The target was a DUF2808 domain-containing protein from Verrucomicrobiota, a family whose name marks it as a domain of unknown function. The chain modeled may be one domain of it.

Target sequence: MNFIHSLAHNLRLALCYAGLPRKSFFMRLPALLLALTLGSTSAFAGGIEVVRLLPEYMPAASFMRVSEYFNGKENTRGATILRTQPASREGFYFNLRTKSDTAIEVAWIELQIITPVSPEARTESFAISLPRGSHLTRFGLTGKDWPSPQARPVAWKIRLLSADGAELATQQSFLWSKPDASAPAPKKAE

The binder was a 65-residue minibinder, two helices followed by a short stretch of strand.

Starting binder, the first baseline: SEEERLQMYKEIIELIAYLIQEKEKNGDPKEFYRYVNVAKTVLERKGIASLEYDEEKDEIIVYIN

Backbone model:
Amino acid sequence: MNFIHSLAHNLRLALCYAGLPRKSFFMRLPALLLALTLGSTSAFAGGIEVVRLLPEYMPAASFMRVSEYFNGKENTRGATILRTQPASREGFYFNLRTKSDTAIEVAWIELQIITPVSPEARTESFAISLPRGSHLTRFGLTGKDWPSPQARPVAWKIRLLSADGAELATQQSFLWSKPDASAPAPKKAE
Amino acid sequence: SEEERLQMYKEIIELIAYLIQEKEKNGDPKEFYRYVNVAKTVLERKGIASLEYDEEKDEIIVYIN
Repeated sequence: MNFIHSLAHNLRLALCYAGLPRKSFFMRLPALLLALTLGSTSAFAGGIEVVRLLPEYMPAASFMRVSEYFNGKENTRGATILRTQPASREGFYFNLRTKSDTAIEVAWIELQIITPVSPEARTESFAISLPRGSHLTRFGLTGKDWPSPQARPVAWKIRLLSADGAELATQQSFLWSKPDASAPAPKKAE
Repeated sequence: SEEERLQMYKEIIELIAYLIQEKEKNGDPKEFYRYVNVAKTVLERKGIASLEYDEEKDEIIVYIN
């Protein structure tokens, strides 16, 4: 079943613009999803490019490969996989493909995320090494750190940081990019 | 821009789809209301939209600013 079936059966989506008469709209979800096929925004700092970022829930079975039945070891197919709960494979992942001009022996992925269970952002940090060239990193909130397969982040921001804390790359959701309308100015972290 | 607006719609629609799936799971209604309140709080805090759940019609309504 897809979103259209659910909306027609139990709930309807209504969109109203500020400054216009309020009225209910039925939106055709497939048309909106098609219109959201945007290319990656590349932000360069320190000779690294974000080629693609795909946020996606991944069940544990999606990590199973035939070789594991024979040798008992997870086959990552050359990807780096980073989990907030290392013993749990299922979770919400950010599948990041980068292209680096140089090998980066020590770097960090900082993930700031608002989940559907709390309006407060949480921060996760992952240590990483990046080879020269193209590389796939899958990092995620796994196991108890993610509420369900259907849950999606409300908003998120990812920074790739050098060993010295310099920002090498950044990506964020649109909802993250909007500052709080009524919030006080953010305080400097100490 | 139109690209920013479409991305906004995508992200809002993904939130709504999650809320619908939680409602259909027919789990604890407290969890559904909690998730609705989180989505509403974040959208309103950012001045992007307002979100309401109409219990009588079983509808989620999004008012885009």

The site was built from separate pieces of the target. Near its start lay the run from S6 to Y17, part helix and part loop, with greasy residues such as L7, L11, L13 and L15 and one positive charge, R12. In the middle came a proline-rich loop, P116 to P119, next to the strand residues I114 and V154, and a second loop from P147 to P153 that carried R152. Near the end of the chain, F174 and L175 offered greasy surface, followed by K178 and the negatively charged D180.

The starting binder laid helix 1 along F174, L175 and the Q150 loop. Helix 2 covered the proline loop and reached D180, and strand 2 paired with the target's backbone at A14 and C16.

Every verdict on binding here is a prediction that rests on how a modeled interface scored; the structures are computed too, and nothing was measured. Each mutant was built on the baseline, the best design so far, and replaced it only if its predicted binding was better.

## Mutant 1: Q7K, E11L, R45K

Two swaps fell on helix 1 and one on helix 2. The binder's Q7 lay against the target's F174. E11 touched S173, F174 and L175, and its side chain hydrogen-bonded to the backbone of F174 and L175. R45 formed a salt bridge with D180 and hydrogen-bonded to the backbone of P119, while its own backbone paired with A181.

The mutant was predicted to weaken binding greatly, so the baseline stayed as it was. The model gave no reliable placement for the new side chains. Leucine cannot make the hydrogen bonds that E11 made, which may be part of the cost, but the three swaps were not separated.

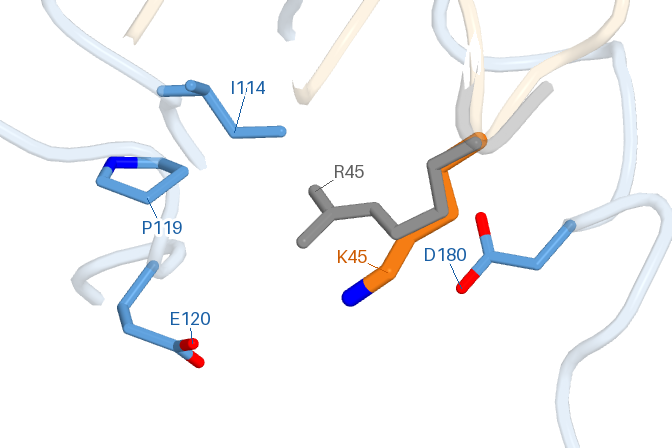
Close-up of R45K laid onto the earlier design's pose, with the old side chain gray, the new one orange and target residues I114, P119, E120 and D180 blue. In every panel, a dashed line is a polar contact in that particular model; the discussion ignores those that don't recur across predictions.

## Mutant 2: I64P, N65D

Both swaps sat at the binder's C-terminal end. I64, in strand 2, lay against the target's L15 and paired backbone to backbone with C16. N65, the last residue, made only slight contact with C16.

Predicted affinity decreased, by a plain but not extreme margin, and the baseline was kept. P64 touched Y17 instead, the pairing with C16 was gone, and D65 had no lasting contact. The pose also shifted, and R45 lost its contact and salt bridge with D180. Proline is a poor fit for a paired strand, which probably contributed.

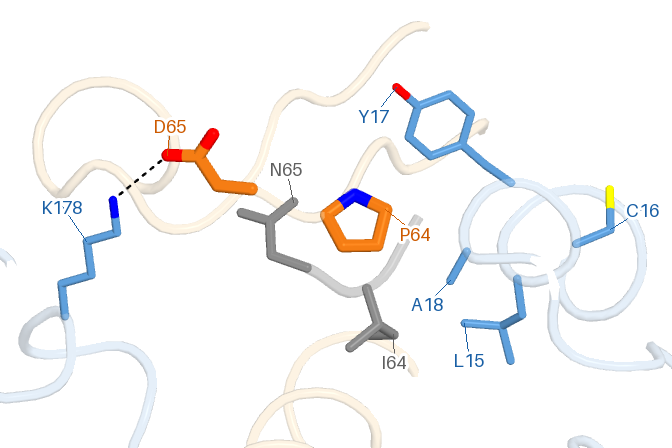
Close-up of I64P and N65D, with target residues L15, C16, Y17, A18 and K178.

## Mutant 3: K10R, Y18S, N26A

All three swaps were on helix 1. Only Y18 had a firm hold on the target, lying against P116, Q150 and A151. K10 and N26 had no steady contact with it.

The mutant was predicted to strengthen binding greatly, and it became the new baseline. S18 now touched R152, R10 brushed L38, and A26 still faced no target residue. After a shift in pose, K25 rested on Q150 and K46 hydrogen-bonded to the backbone of W176. These modest contacts do not account for so large a gain. Serine's smaller size may have eased the fit near R152, but the swaps came together and none can be credited alone.

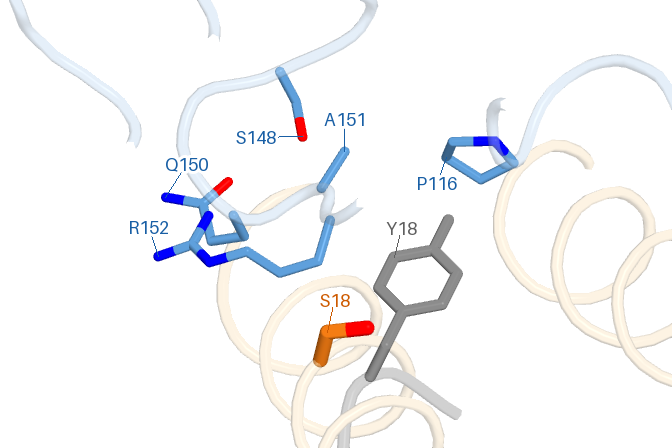
Close-up of Y18S, with target residues P116, S148, Q150, A151 and R152.

## Mutant 4: Y35F, V38T

These two swaps were neighbors on helix 2, over the proline loop. Y35 lay against P116, V117 and P147. V38 covered P116, V117, S118 and P119 with a purely greasy side chain.

Predicted affinity increased by a clear margin, and this mutant became the baseline. F35 kept the same three neighbors, having lost only tyrosine's hydroxyl. T38 still touched P116, S118 and P119, and its side chain added a hydrogen bond to the backbone of P116. That bond, which valine could not make, is a likely contributor, though the effect of Y35F was not isolated.

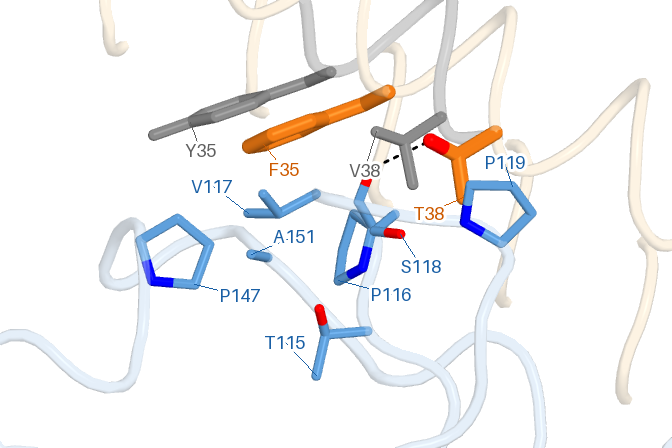
Close-up of V38T and Y35F, with target residues T115, P116, V117, S118, P119, P147 and A151.

## Mutant 5: I16M, K23V

Both swaps were on helix 1, at positions where the old residues, I16 and K23, had no steady contact with the target.

The pair was computed to be strongly unfavorable, and the baseline did not change. Yet contacts were gained: M16 touched L13, V23 touched I4, I20 and I60 both reached L11, and I61 reached A14. The contacts therefore do not explain the loss. Since neither old residue had held the target, the cost may lie within the binder itself.

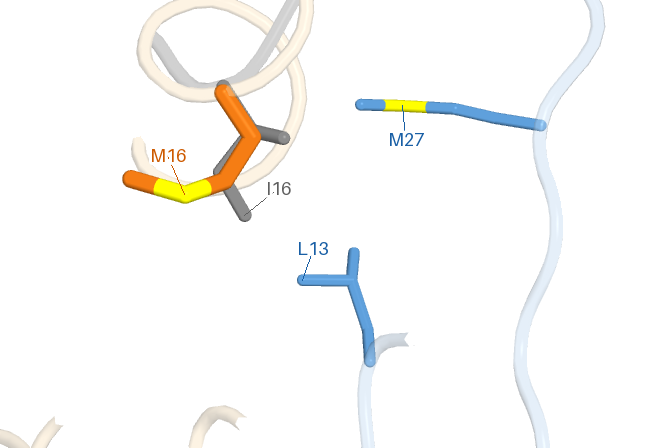
Close-up of I16M, with target residues L13 and M27.

## Mutant 6: E22I, E31L

Each swap replaced a negative charge with a greasy side chain, one on helix 1 and one on helix 2. E22 hydrogen-bonded to the target's S148. E31 had no steady contact.

The mutant was expected to help, again by a clear margin, and it was carried forward as the baseline. I22 settled against Q150 and A151, and L31 against P147. The pose shifted so that E14 formed a salt bridge with R152 and L15 touched the same residue, while F35 let go of V117 and P147. The added greasy contact probably outweighed the lost hydrogen bond, but the two swaps were not tested apart.

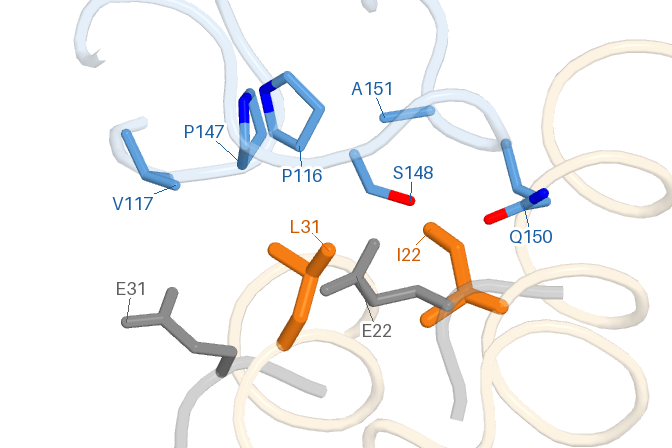
Close-up of E22I and E31L, with target residues P116, V117, P147, S148, Q150 and A151.

## Mutant 7: T38I, L43Q

Both swaps were on helix 2. T38 hydrogen-bonded to the backbone of P116 and touched P116, S118 and P119. L43 lay against L175.

Predicted affinity was far lower, and the baseline stood. No dependable pose came out of the model, so there are no new contacts to read. Isoleucine cannot make T38's hydrogen bond, and glutamine sets a polar group against greasy L175; either could have hurt.

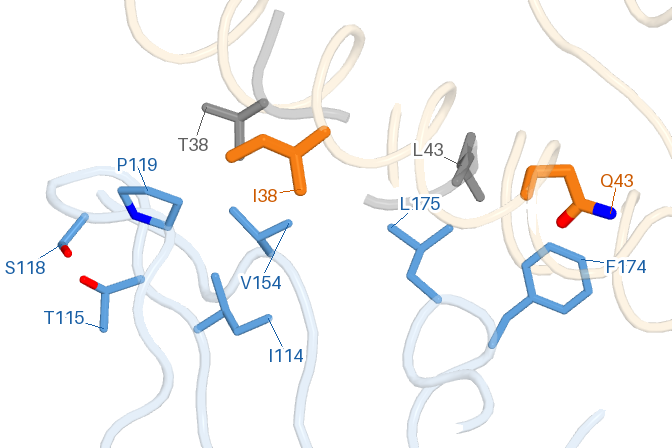
Close-up of T38I and L43Q, with target residues I114, T115, S118, P119, V154, F174 and L175.

## Mutant 8: F35I, I60L

One swap was on helix 2 and the other in strand 2. F35 now rested on P116 and V154. I60 made only light contact with L11, R12 and L13.

The mutant was expected to hurt, plainly though not severely, and was not adopted. I35 kept P116 but lost V154, and L60 only grazed A14. Elsewhere, E14 and L15 no longer touched R152 closely, and K46 came away from K178. Isoleucine is smaller than phenylalanine and probably covered less of the surface.

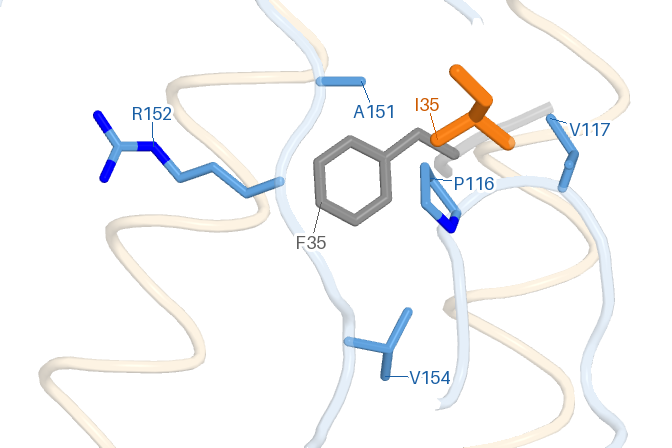
Close-up of F35I, with target residues P116, V117, A151, R152 and V154.

## Mutant 9: M8D, E24D, R34A

Here two swaps were on helix 1 and one on helix 2. M8 lay against F174, and E24 only just reached S6. R34 touched V117 and hydrogen-bonded to its backbone.

Binding was predicted to weaken greatly, and the baseline remained. None of the three new residues held the target. The pose moved, E4 lost F174, and E11 lost S173 and its hydrogen bond to the backbone of F174. A charged aspartate suits a greasy neighbor like F174 poorly, and alanine cannot replace R34's hydrogen bond, so both swaps are suspects.

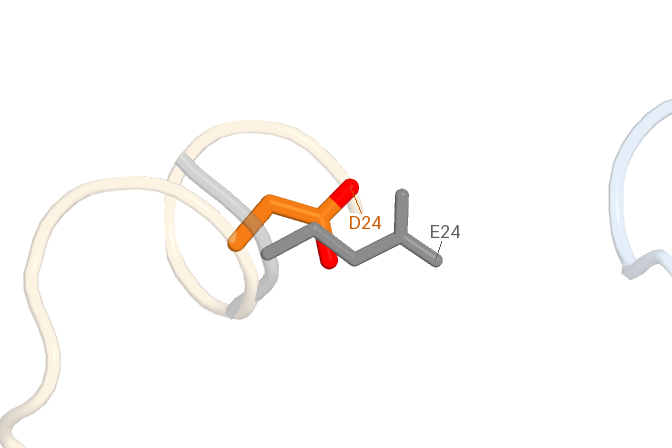
Close-up of E24D with the old binder laid onto the new pose, where no target residue is close enough to be drawn.

## Mutant 10: E59V, V62I

Both swaps were in strand 2. E59 formed a salt bridge with the target's R12. V62 touched L13 and paired backbone to backbone with A14.

Predicted affinity was essentially unchanged, so the baseline was kept. That is surprising, because neither V59 nor I62 held any steady contact in the shifted pose. K46 gained a hydrogen bond to the backbone of W176, but whether that made up the difference cannot be told from the contacts.

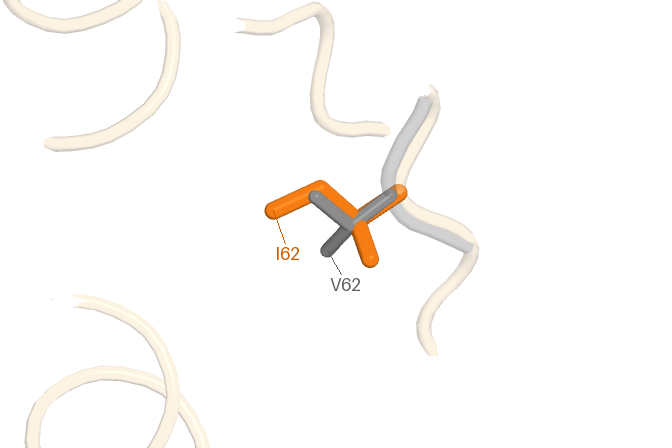
Close-up of V62I with the old binder laid onto the new pose, where no target residue is close enough to be drawn.

## Mutant 11: R45N, G47I

These swaps fell at the end of helix 2 and in the loop after it. R45 still had its salt bridge with D180, its hydrogen bond to the backbone of P119 and its backbone pairing with A181. G47 made faint contact with A181.

The mutant was computed to be strongly unfavorable, leaving the baseline in place. The model could not place the new residues with confidence. Asparagine has no charge to offer D180, a likely part of the cost, though G47I may have added to it.

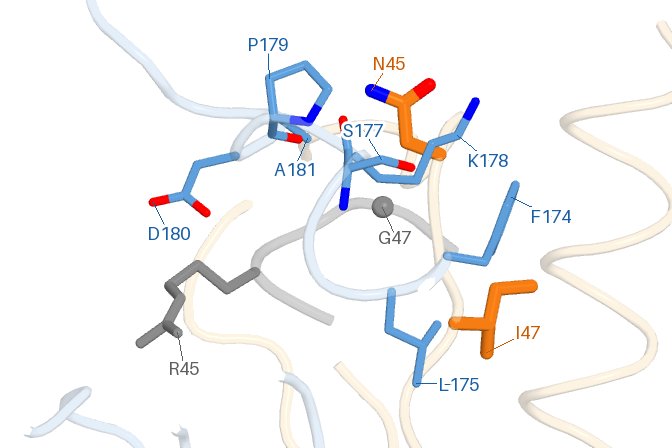
Close-up of R45N and G47I laid onto the earlier design's pose, with target residues F174, L175, S177, K178, P179, D180 and A181.

## Mutant 12: L15Q, R45H

One swap was on helix 1, the other on helix 2. L15 lay against R152 and V154, and R45 held D180, P119 and A181 as before.

Predicted affinity decreased greatly, and the baseline held. Q15 kept V154 and gained a hydrogen bond to the backbone of P153, but H45 had no steady contact at all. E14 also lost R152, and I22 lost A151. Histidine is shorter than arginine and often uncharged, which may be why D180 was left without its partner.

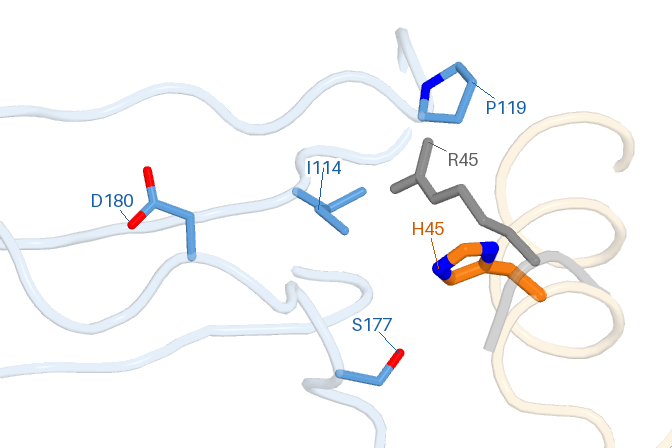
Close-up of R45H, with target residues I114, P119, S177 and D180.

## Mutant 13: E14I, Q21M, R45L

Two swaps were on helix 1 and one on helix 2. E14 formed a salt bridge with R152, Q21 lay against Q150, and R45 made its usual set of contacts around D180.

The mutant was predicted to weaken binding greatly and was not carried forward. Again there was no trustworthy pose. Two of the swaps removed a charge that had faced an opposite charge on the target, a plausible reason for the loss.

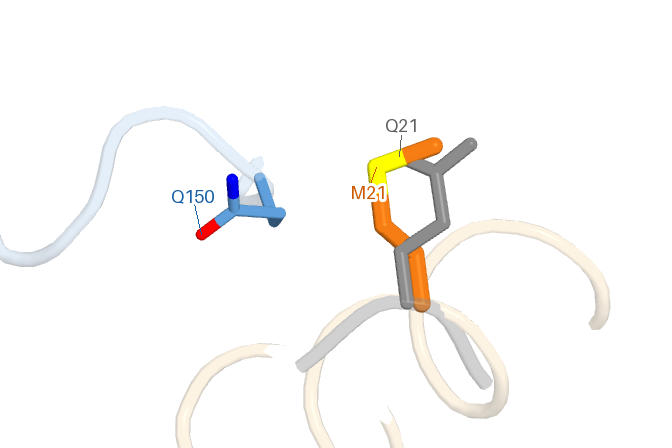
Close-up of Q21M laid onto the earlier design's pose, with target residue Q150.

## Mutant 14: A26L, K46F, I64W

The swaps were spread over helix 1, helix 2 and strand 2. A26 lightly touched S148 and Q150. K46 lay against L175 and K178 and hydrogen-bonded to the backbone of both. I64 touched L15 and paired with the backbone of C16.

The combination was expected to hurt badly, and the baseline was retained. The model settled on no clear arrangement for the new side chains. Phenylalanine cannot make K46's hydrogen bonds, which may have mattered, but all three swaps added bulk or changed character at once.

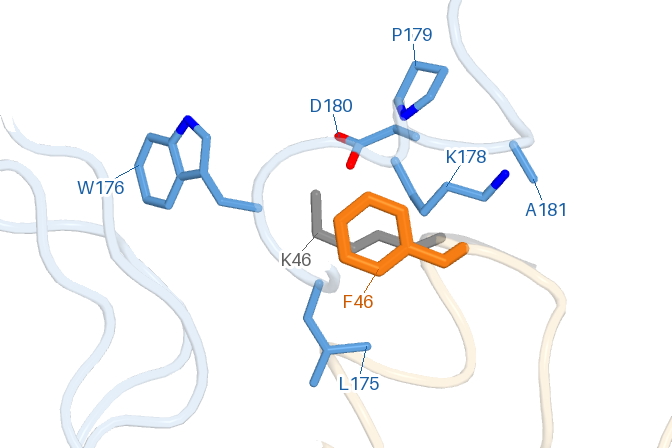
Close-up of K46F laid onto the earlier design's pose, with target residues L175, W176, K178, P179, D180 and A181.

## Mutant 15: E11K, E59Y

One swap was on helix 1 and one in strand 2. E11 touched S173, F174 and L175 and hydrogen-bonded to the backbone of the last two. E59 held R12 through a salt bridge.

Predicted affinity was much lower, so the baseline did not move. K11 still touched F174 and L175 but made no hydrogen bond, and Y59 touched R12 without the salt bridge. E4 gained a salt bridge with K178, while E14 and L15 lost R152. The contact between E59 and R12 had also vanished in mutant 10 at no clear cost, so E11K is the stronger suspect.

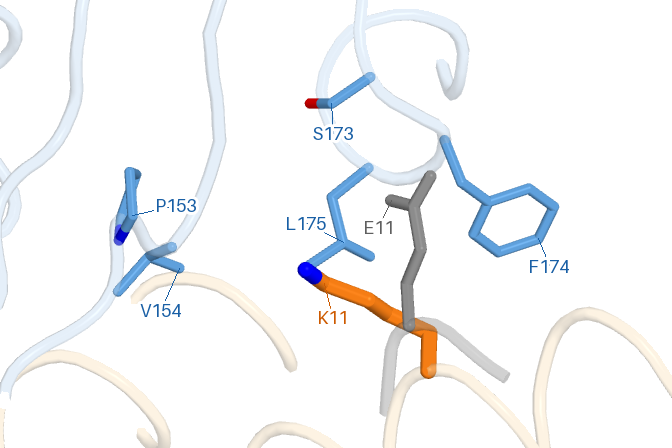
Close-up of E11K, with target residues P153, V154, S173, F174 and L175.

## The best design

The best design overall was mutant 6, which also carried the swaps of mutants 3 and 4. It differed from the starting binder by K10R, Y18S, E22I, N26A, E31L, Y35F and V38T, and its predicted affinity was far higher.

Final binder: SEEERLQMYREIIELIASLIQIKEKAGDPKLFYRFVNTAKTVLERKGIASLEYDEEKDEIIVYIN

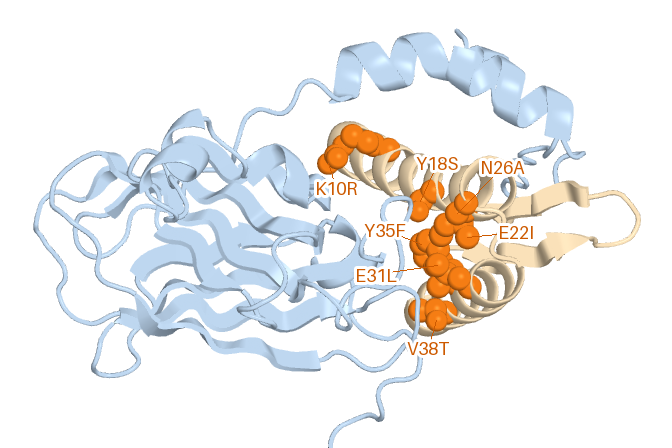
The whole final complex, with the target pale blue, the binder pale orange and the side chains that differ from the start shown as orange spheres.

## What this target wants from a binder

The predictions most consistently favored arginine at position 45, facing D180 and P119. Lysine, asparagine, histidine and leucine there all came with large predicted losses, though always alongside other swaps. Position 11 favored glutamate, which can hydrogen-bond to the backbone of F174 and L175; leucine and lysine both fared badly, again in company. R34 and K46, which also hydrogen-bonded to the target's backbone, looked worth keeping on thinner evidence.

Over the proline loop, position 35 favored a large aromatic side chain, with phenylalanine preferred to isoleucine. Position 38 favored threonine, small enough for the loop and able to hydrogen-bond, over valine or isoleucine. Greasy residues suited positions 22 and 31, near A151 and P147, and also 8, 15 and 43, against F174, V154 and L175. Serine at 18 and glutamate at 14 belonged to the best arrangement around R152.

Strand 2 was uneven. Positions 59 and 62 tolerated a joint change, while proline or tryptophan at 64 appeared only in mutants that lost.

The things to avoid were losing the charge that faces D180, setting polar or charged groups against F174 and L175, and treating residues without target contacts, such as I16 and K23, as free to change. Because nearly every mutant combined swaps, these remain leanings of the predictions, best checked one swap at a time.